# Substitutions in a nanobody against an FHA domain protein

The target was an FHA domain-containing protein from Chloroflexota: MSNEPERNVFLIINQQITPLIKDVTSFGRLLDNDVVLQDESISRHHAEICSEDGKYILIDKNSTSGTFVNGRRIARCVLNSGDLISLATLQIMFVNNNSKIADHSALATNNLVLKSNRKGDPDGA

The starting binder was a 126-residue nanobody: QVQLVESGGGLVQAGGSLRLSCAASGLTSSINITAWFRRAPGKEREFVAAIGRYGGNTYYADSVKGRFTISRDHAKNTVSLQMNSLRPEDTAVYYCAAANKIIINGYYYEESYDYWGQGTRVTVSA

The two are predicted to dock like this:
């Protein structure tokens, strides 16, 4: 059993690994956010990532410039490992290694191998 | 709670070198950035250098770039500032500072940092 969650779920921001250890991680220009970007294109309270039952949900907080996942503007989005989050000029990669226990991608062929679908990823935004 | 203690200050001739250390204690696993600031006599405190938690991202004021090197020793919970080619204008009290929050581009503002040491004096004689 993993006893160090910061190695398993994290963000990559400007080449820095940032473990997601809080239930809510806030992003914005003001110093009361967990991730602070002092840039005029970033709203005071721009976005949040909320952790709930192993899922990570990105929520836009009515930002001026918007919150994007893989180039698509979102109000609310369940994050999948490898998703690229954009807040104005800031690029953030979300990594979640905890959800990949059954990833035998070396066995993924075009034929009768067991396929896994992306879990819960039909976009309801 | 985090406590920071600086050491390594002193008197040095211009052109010389000095190594400052910042020892952290308490809840040090929550620190995401550590920085050095300095205050010269009669001046406001200014940013010198910063280093991220994992040591990969370093930042320097233009006035010290190429002369100062910030580094981290995780085993000793210390951040060091190697100061080479020292000049009289480097004379200051040097302060260690740290923050829990992730600072993307505001690392040079004093207000970004939550914890501060008492400072260590560096005097560079002509």
């Amino acid at each position: 059993m993993s006893n160090e969650p910061e190695r398993n779920v994290f963000l990559i921001i400007n080449q820095q690994i940032t473990p997601l250890i809080k239930d809510v991680t806030s992003f914005g220009r003001l110093l009361d956010n967990d991730v602070v970007l002092q840039d005029e294109s970033i709203s005071r309270h721009h976005a949040e990532i909320c952790s709930e039952d192993g899922k990570y949900i990105l929520i836009d907080k009515n930002s001026t410039s918007g919150t994007f996942v893989n180039g698509r503007r979102i109000a609310r989005c369940v994050l999948n490992s490898g998703d690229l989050i954009s807040l104005a000029t800031l690029q953030i990669m979300f990594v979640n290694n905890n959800s990949k226990i059954a990833d035998h991608s070396a066995l993924a062929t075009n034929n009768l191998v067991l396929k896994s679908n992306r879990k819960g990823d039909p976009d309801g935004a | 709670q985090v406590q920071l203690v600086e050491s390594g200050g002193g008197l040095v001739q211009a052109g010389g070198s000095l190594r400052l250390s910042c020892a952290a204690s308490g809840l040090t696993s929550s620190i995401n950035i550590t920085a050095w600031f300095r205050r010269a006599p009669g001046k406001e405190r200014e940013f010198v250098a910063a280093i991220g938690r994992y040591g990969g991202n370093t930042y320097y004021a233009d006035s010290v770039k190429g002369r100062f090197t910030i580094s981290r020793d995780h085993a000793k919970n210390t951040v060091s500032l190697q100061m080479n080619s020292l000049r009289p204008e480097d004379t200051a009290v040097y302060y260690c500072a740290a923050a829990n929050k992730i600072i993307i581009n505001g690392y040079y503002y004093e207000e970004s940092y939550d914890y501060w040491g008492q400072g260590t004096r560096v005097t560079v004689s002509a």

Residues are numbered sequentially along each chain, not by an antibody scheme. Every structure and outcome below came from computation rather than measurement.

The site combined target strands with neighbouring loops. In the binder's CDR3 loop, Ile102 and Ile104 both made backbone hydrogen bonds to target Val36, while their side chains covered a largely hydrophobic patch formed by target Ile13, Thr18 and Val35 to Leu37. The binder's CDR2 loop met target Asn14, Gln16 and Pro19.

Each round altered the incumbent, the best design so far, beginning with this nanobody.

## Round 1: N105S and S112R

In CDR3, Asn105 lay against target Gln38 and hydrogen-bonded to its backbone, while Ser112 grazed target Leu31 and Gln38. The pair was predicted to weaken binding and was dropped. No reliable pose emerged, although serine may have been too short to preserve the hydrogen bond.

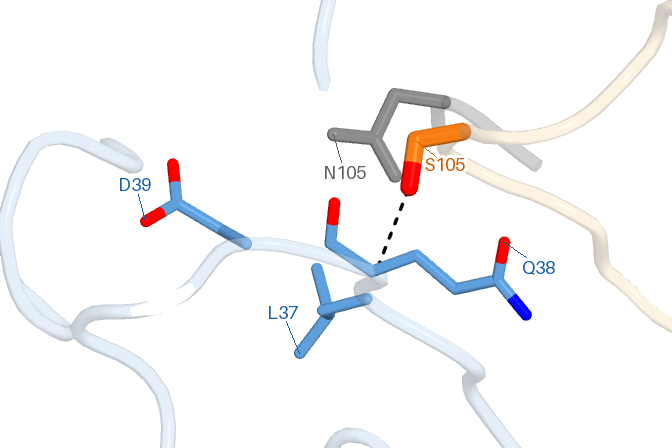
N105S is shown with the old side chain gray, the new one orange, and target Leu37, Gln38 and Asp39 blue. Only one of the repeated predictions is pictured each time, with dashes for its possible hydrogen bonds; the discussion ignores those that don't recur across predictions.

## Round 2: S112R

Binder Ser112, at the edge of the interface, now became arginine alone. The modelled complex was likely looser than the incumbent's. Its pose was uncertain, but a long, charged side chain may fit poorly beside target Leu31.

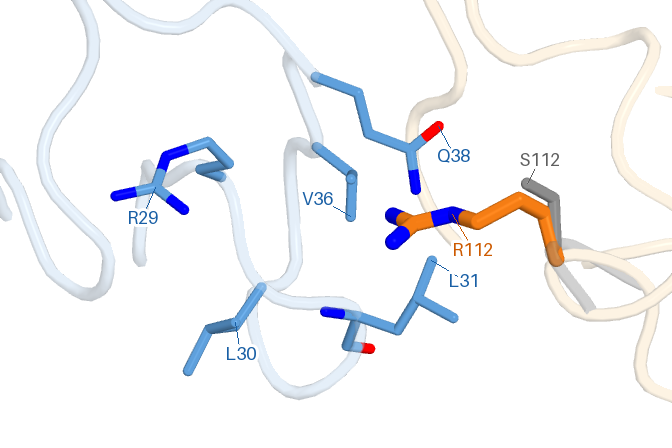
S112R is overlaid on the incumbent's pose near target Arg29, Leu31 and Gln38.

## Round 3: N105H

Histidine replaced binder Asn105, the hydrogen-bond partner of target Gln38. This was predicted to render the binder less potent at binding. The variant could not be placed reliably; perhaps a ring could not reproduce the small amide's bonding geometry.

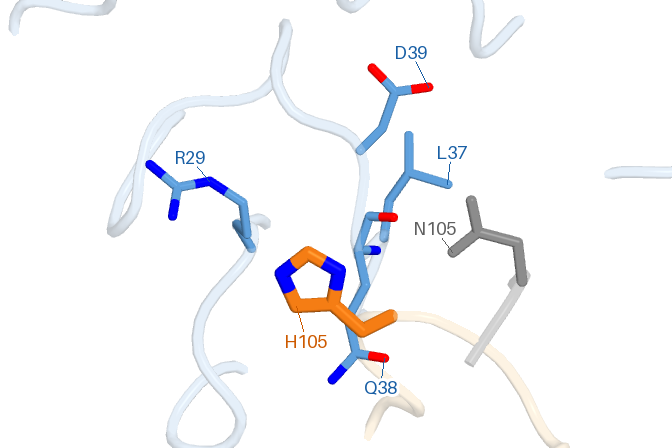
N105H is overlaid on the incumbent's pose near target Leu37, Gln38 and Asp39.

## Round 4: I102L and G106N

In CDR3, Ile102 rested on target Thr18 and Val35, and Gly106 brushed target Gln38. The substitutions weakened predicted binding. Without a trustworthy pose, the contacts could not show whether the altered branching or the loss of flexible glycine mattered.

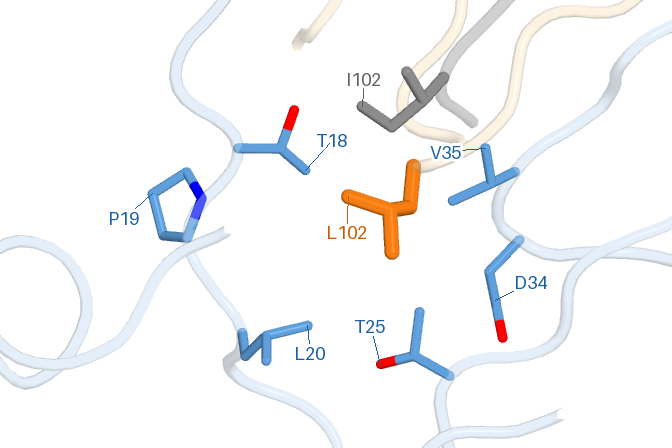
I102L is overlaid on the incumbent's pose near target Thr18, Asp34 and Val35.

## Round 5: N57D and Y109W

Asn57 in CDR2 hydrogen-bonded to the backbone of target Asn14 and touched target Gln16, while Tyr109 in CDR3 leaned on target Gln38. The complex was predicted to be looser, and its arrangement was unresolved. Aspartate lacks asparagine's hydrogen-bond donor, a possible cause, though tryptophan's bulk could also have contributed.

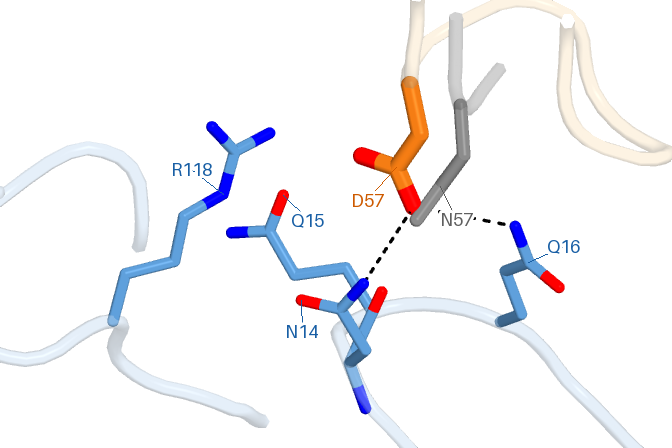
N57D is shown with target Asn14, Gln15 and Gln16.

## Round 6: Y54L and I103F

Tyr54 in CDR2 covered target Pro19, and Ile103 in CDR3 touched target Val36. The variant was computed to be a less potent binder, with no dependable pose. Aromatic rings often sit well against proline, but losing one could not be separated from enlarging position 103.

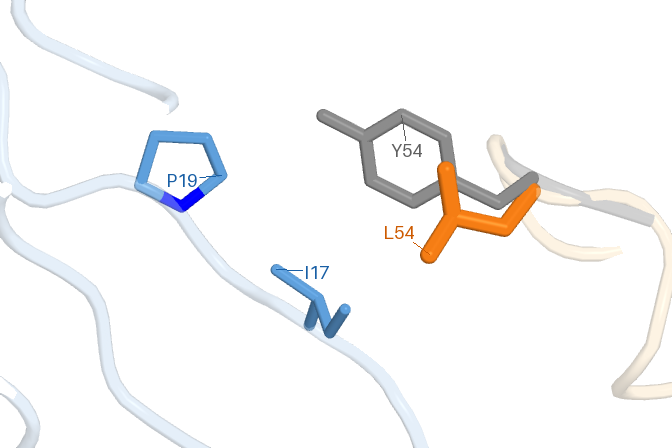
Y54L is overlaid on the incumbent's pose near target Ile17 and Pro19.

## Round 7: N105L and E111W

Two polar CDR3 residues became hydrophobic: Asn105, bonded to target Gln38, and Glu111, which skimmed target Leu31. Together the changes were predicted to weaken binding. The geometry was uncertain, but leucine's side chain cannot form a hydrogen bond, which may have contributed.

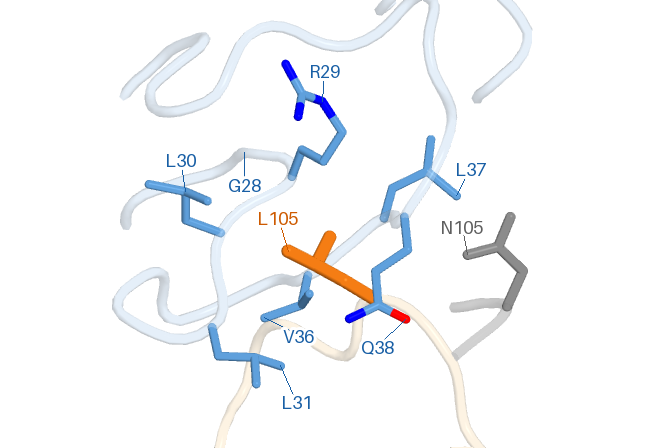
N105L is overlaid on the incumbent's pose near target Leu31, Leu37 and Gln38.

## Round 8: N105Q and S112Y

Binder Asn105 and Ser112, both beside target Gln38, were enlarged. The modelled complex was likely looser and had no well-defined pose. Glutamine kept the amide, so either its extra reach or the tyrosine's bulk may have been unwelcome.

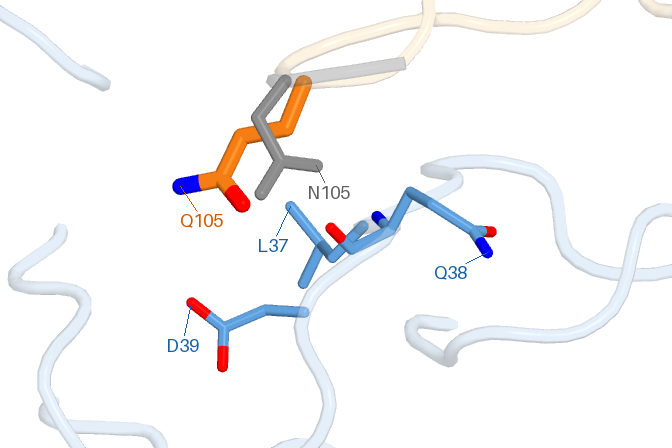
N105Q is shown with target Leu37, Gln38 and Asp39.

## Round 9: S112N

Binder Ser112, in light contact with target Leu31 and Gln38, became asparagine. This rendered the binder less potent in the prediction, again without a reliable pose. Since even a modest, neutral enlargement fared poorly, the position may prefer a small residue. The starting design remained the incumbent.

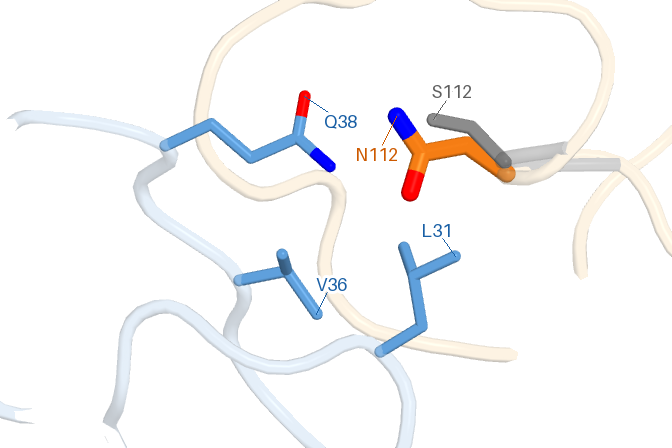
S112N is overlaid on the incumbent's pose near target Leu31, Val36 and Gln38.

## Round 10: I102V and I104L

Binder Ile102 sat on target Thr18 and Val35, and binder Ile104 on target Ile13, Val35, Val36 and Leu37. The pair was predicted to strengthen binding and gave a new incumbent.

The pose shifted, but both positions kept their backbone hydrogen bonds. Val102 held the same neighbours with one carbon fewer, and Leu104 traded packing against target Val36 for target Leu90. Binder Asn57 stopped packing against target Gln16. Leucine branches farther from the backbone than isoleucine and may have fitted the patch better, although neither substitution was tested alone.

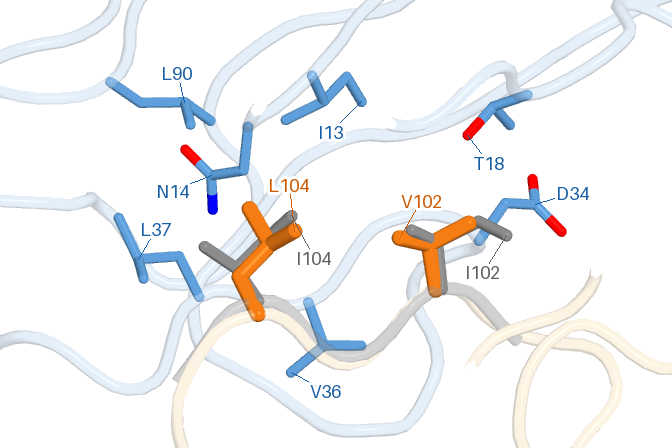
I104L and I102V are shown with target Ile13, Thr18, Val36, Leu37 and Leu90.

## Round 11: G52A and N105K

Gly52 in CDR2 scarcely reached target Gln16. Binder Asn105 now touched target Leu37 while still bonding to the backbone of target Gln38. The complex was predicted to be far looser, and no credible pose was found. Lysine seemed the likelier culprit, given the earlier results at 105, but it was not isolated.

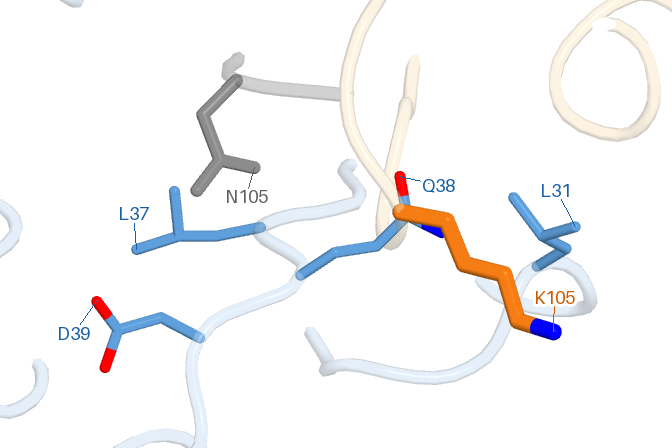
N105K is overlaid on the incumbent's pose near target Leu37, Gln38 and Asp39.

## Round 12: G106H and E111L

In CDR3, Gly106 brushed target Gln38, and Glu111 now rested on target Leu31. The substitutions were predicted to render the binder less potent and were discarded. His106 gained packing against target Gln38, but Leu111 only grazed target Leu31, and binder Ile103 lost its packing with target Val36. The added contact apparently did not repay those losses.

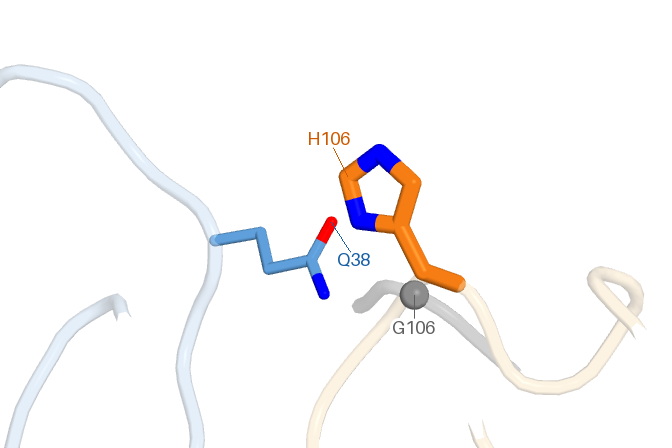
G106H is shown with target Gln38.

## Round 13: G52P

Proline replaced Gly52, the CDR2 residue just touching target Gln16. This strengthened predicted binding and was carried forward.

Pro52 settled against target Gln16, and new backbone hydrogen bonds joined binder Tyr54 to target Ile17 and binder Gly56 to target Gln15. Binder Asn57 lost a hydrogen bond to target Gln16. Proline restricts the backbone, so it may have held CDR2 in a shape suited to pairing with the target strand.

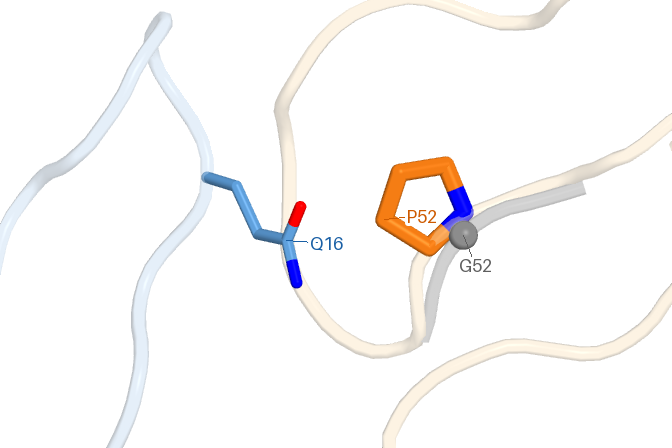
G52P is shown with target Gln16.

## Round 14: L104I and E111D

Binder Leu104, touching target Ile13, Val35, Leu37 and Leu90, reverted to isoleucine, while binder Glu111, against target Leu31, was shortened. The modelled complex was likely looser than the incumbent's.

Ile104 gained a backbone hydrogen bond to target Gln38 but lost packing with target Val35 and Leu90. Asp111 hardly reached target Leu31, and binder Asn105 no longer rested on target Leu37. The lost packing probably outweighed the extra bond.

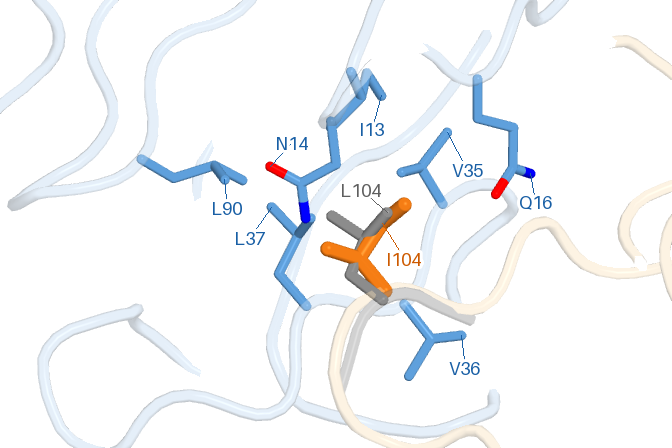
L104I is shown with target Ile13, Val35, Leu37 and Leu90.

## Round 15: V102I and S112Y

Binder Val102 lay on target Thr18 and Val35, and binder Ser112 still skimmed target Leu31 and Gln38. The pair was predicted to make the binder far less potent.

Ile102 kept valine's contacts, and Tyr112 packed against target Leu31 and hydrogen-bonded to target Gln38. However, binder Ile103 lost its packing with target Val36. Tyrosine may have nudged CDR3 out of place, though the contacts did not explain so large a decline.

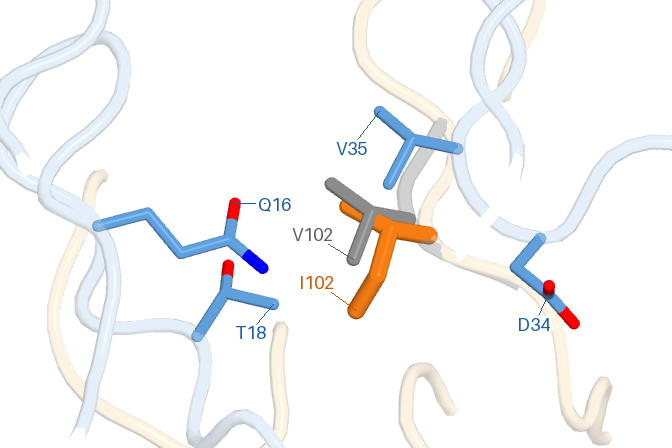
V102I is shown with target Thr18, Asp34 and Val35.

## Round 16: Y54F and I103V

Binder Tyr54 now lay across target Ile17 and Pro19, and binder Ile103 touched target Val36. The substitutions left predicted binding about unchanged, so the incumbent stayed. Phe54 preserved both the packing and the backbone bond to target Ile17, suggesting that the hydroxyl was dispensable. The shorter Val103 only brushed target Val36, at little apparent cost.

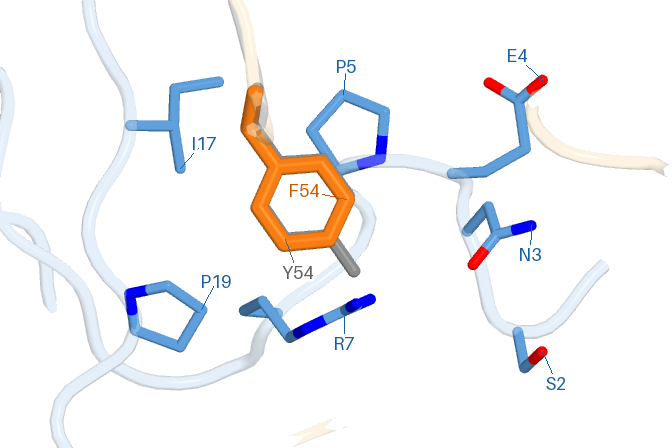
Y54F is shown with target Arg7, Ile17 and Pro19.

## Round 17: L27H and N32F

In CDR1, Leu27 had no persistent target contact, and Asn32 lightly touched target Gln16. The complex was predicted to be tighter, and the variant became the incumbent.

Phe32 reached target Ile21, setting an aromatic ring against a hydrophobic loop residue, while His27 made no lasting contact. Phe32 was therefore the more plausible contributor, although the two changes were not separated.

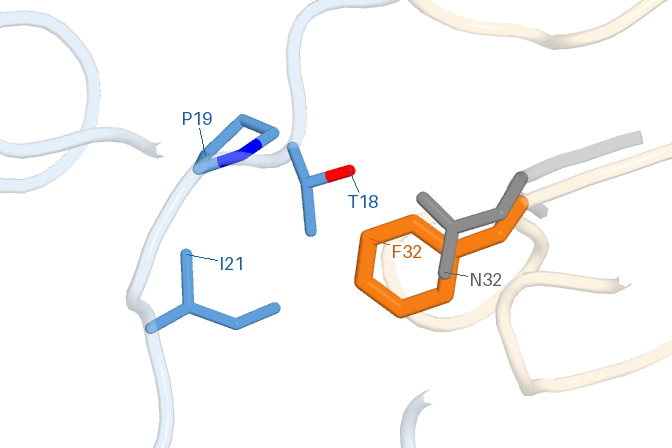
N32F is shown with target Thr18, Pro19 and Ile21.

## Round 18: Y54N and S112L

Binder Tyr54 covered target Ile17 and Pro19, while binder Ser112 remained on the fringe of target Leu31 and Gln38. The pair was predicted to weaken binding greatly and was dropped.

Asn54 hydrogen-bonded to the backbone of target Ile17 but lacked the ring's packing. Leu112 gained packing with target Leu31, yet binder Pro52 and Ile103 lost theirs with target Gln16 and Val36, respectively. Both loops may have been unsettled.

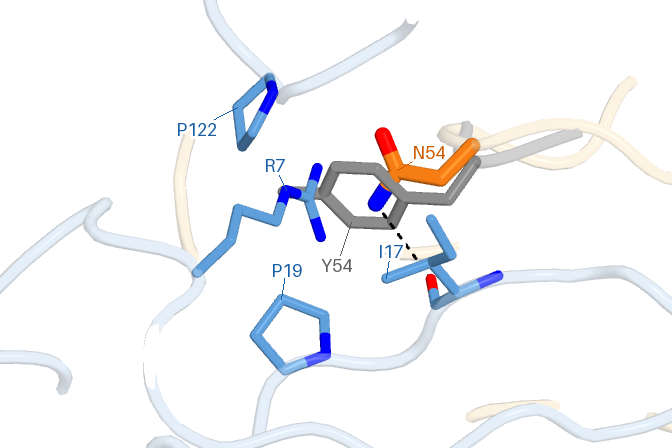
Y54N is shown near target Ile17 and Pro19, with the old binder laid onto the new pose.

## The final design

The best design, from round 17, carried L27H, N32F, G52P, I102V and I104L: QVQLVESGGGLVQAGGSLRLSCAASGHTSSIFITAWFRRAPGKEREFVAAIPRYGGNTYYADSVKGRFTISRDHAKNTVSLQMNSLRPEDTAVYYCAAANKVILNGYYYEESYDYWGQGTRVTVSA

It was predicted to bind far better than the starting nanobody, and its interface was modelled with confidence.

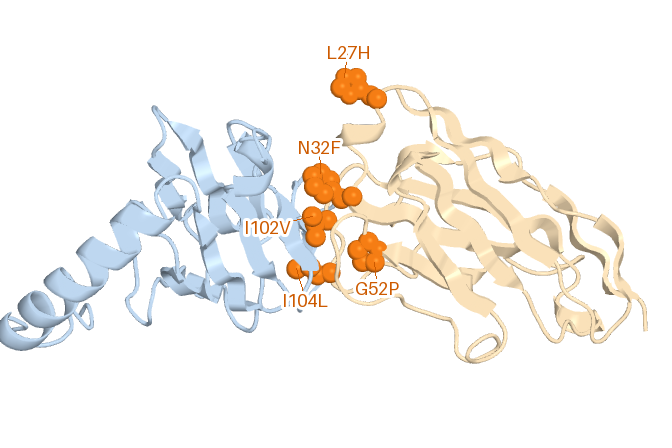
The final complex is shown with the target pale blue, the binder pale orange, and side chains that differ from the start as orange spheres.

## What this target wants from a binder

The predictions favored backbone pairing along two stretches of the target, supported by closely fitted hydrophobic side chains. In CDR3, the preferred combination was Val102 and Leu104, bonded to the target backbone at Asp34 and Val36, with leucine reaching target Leu90. Around them, Lys101 and Glu111 rested on target Leu31, an aliphatic residue at 103 met target Val36, and Asn105 bonded to target Gln38.

In CDR2, the predictions favored proline at 52 and an aromatic ring at 54 over target Ile17 and Pro19. In CDR1, phenylalanine at 32 probably helped by covering target Ile21.

They argued against replacing Asn105, enlarging Ser112 or removing the ring at 54, and more tentatively against changing Gly106 or Glu111. Much of that evidence came from paired substitutions. Variants that gained a contact at 106 or 112 while losing packing elsewhere were consistently predicted to bind less well.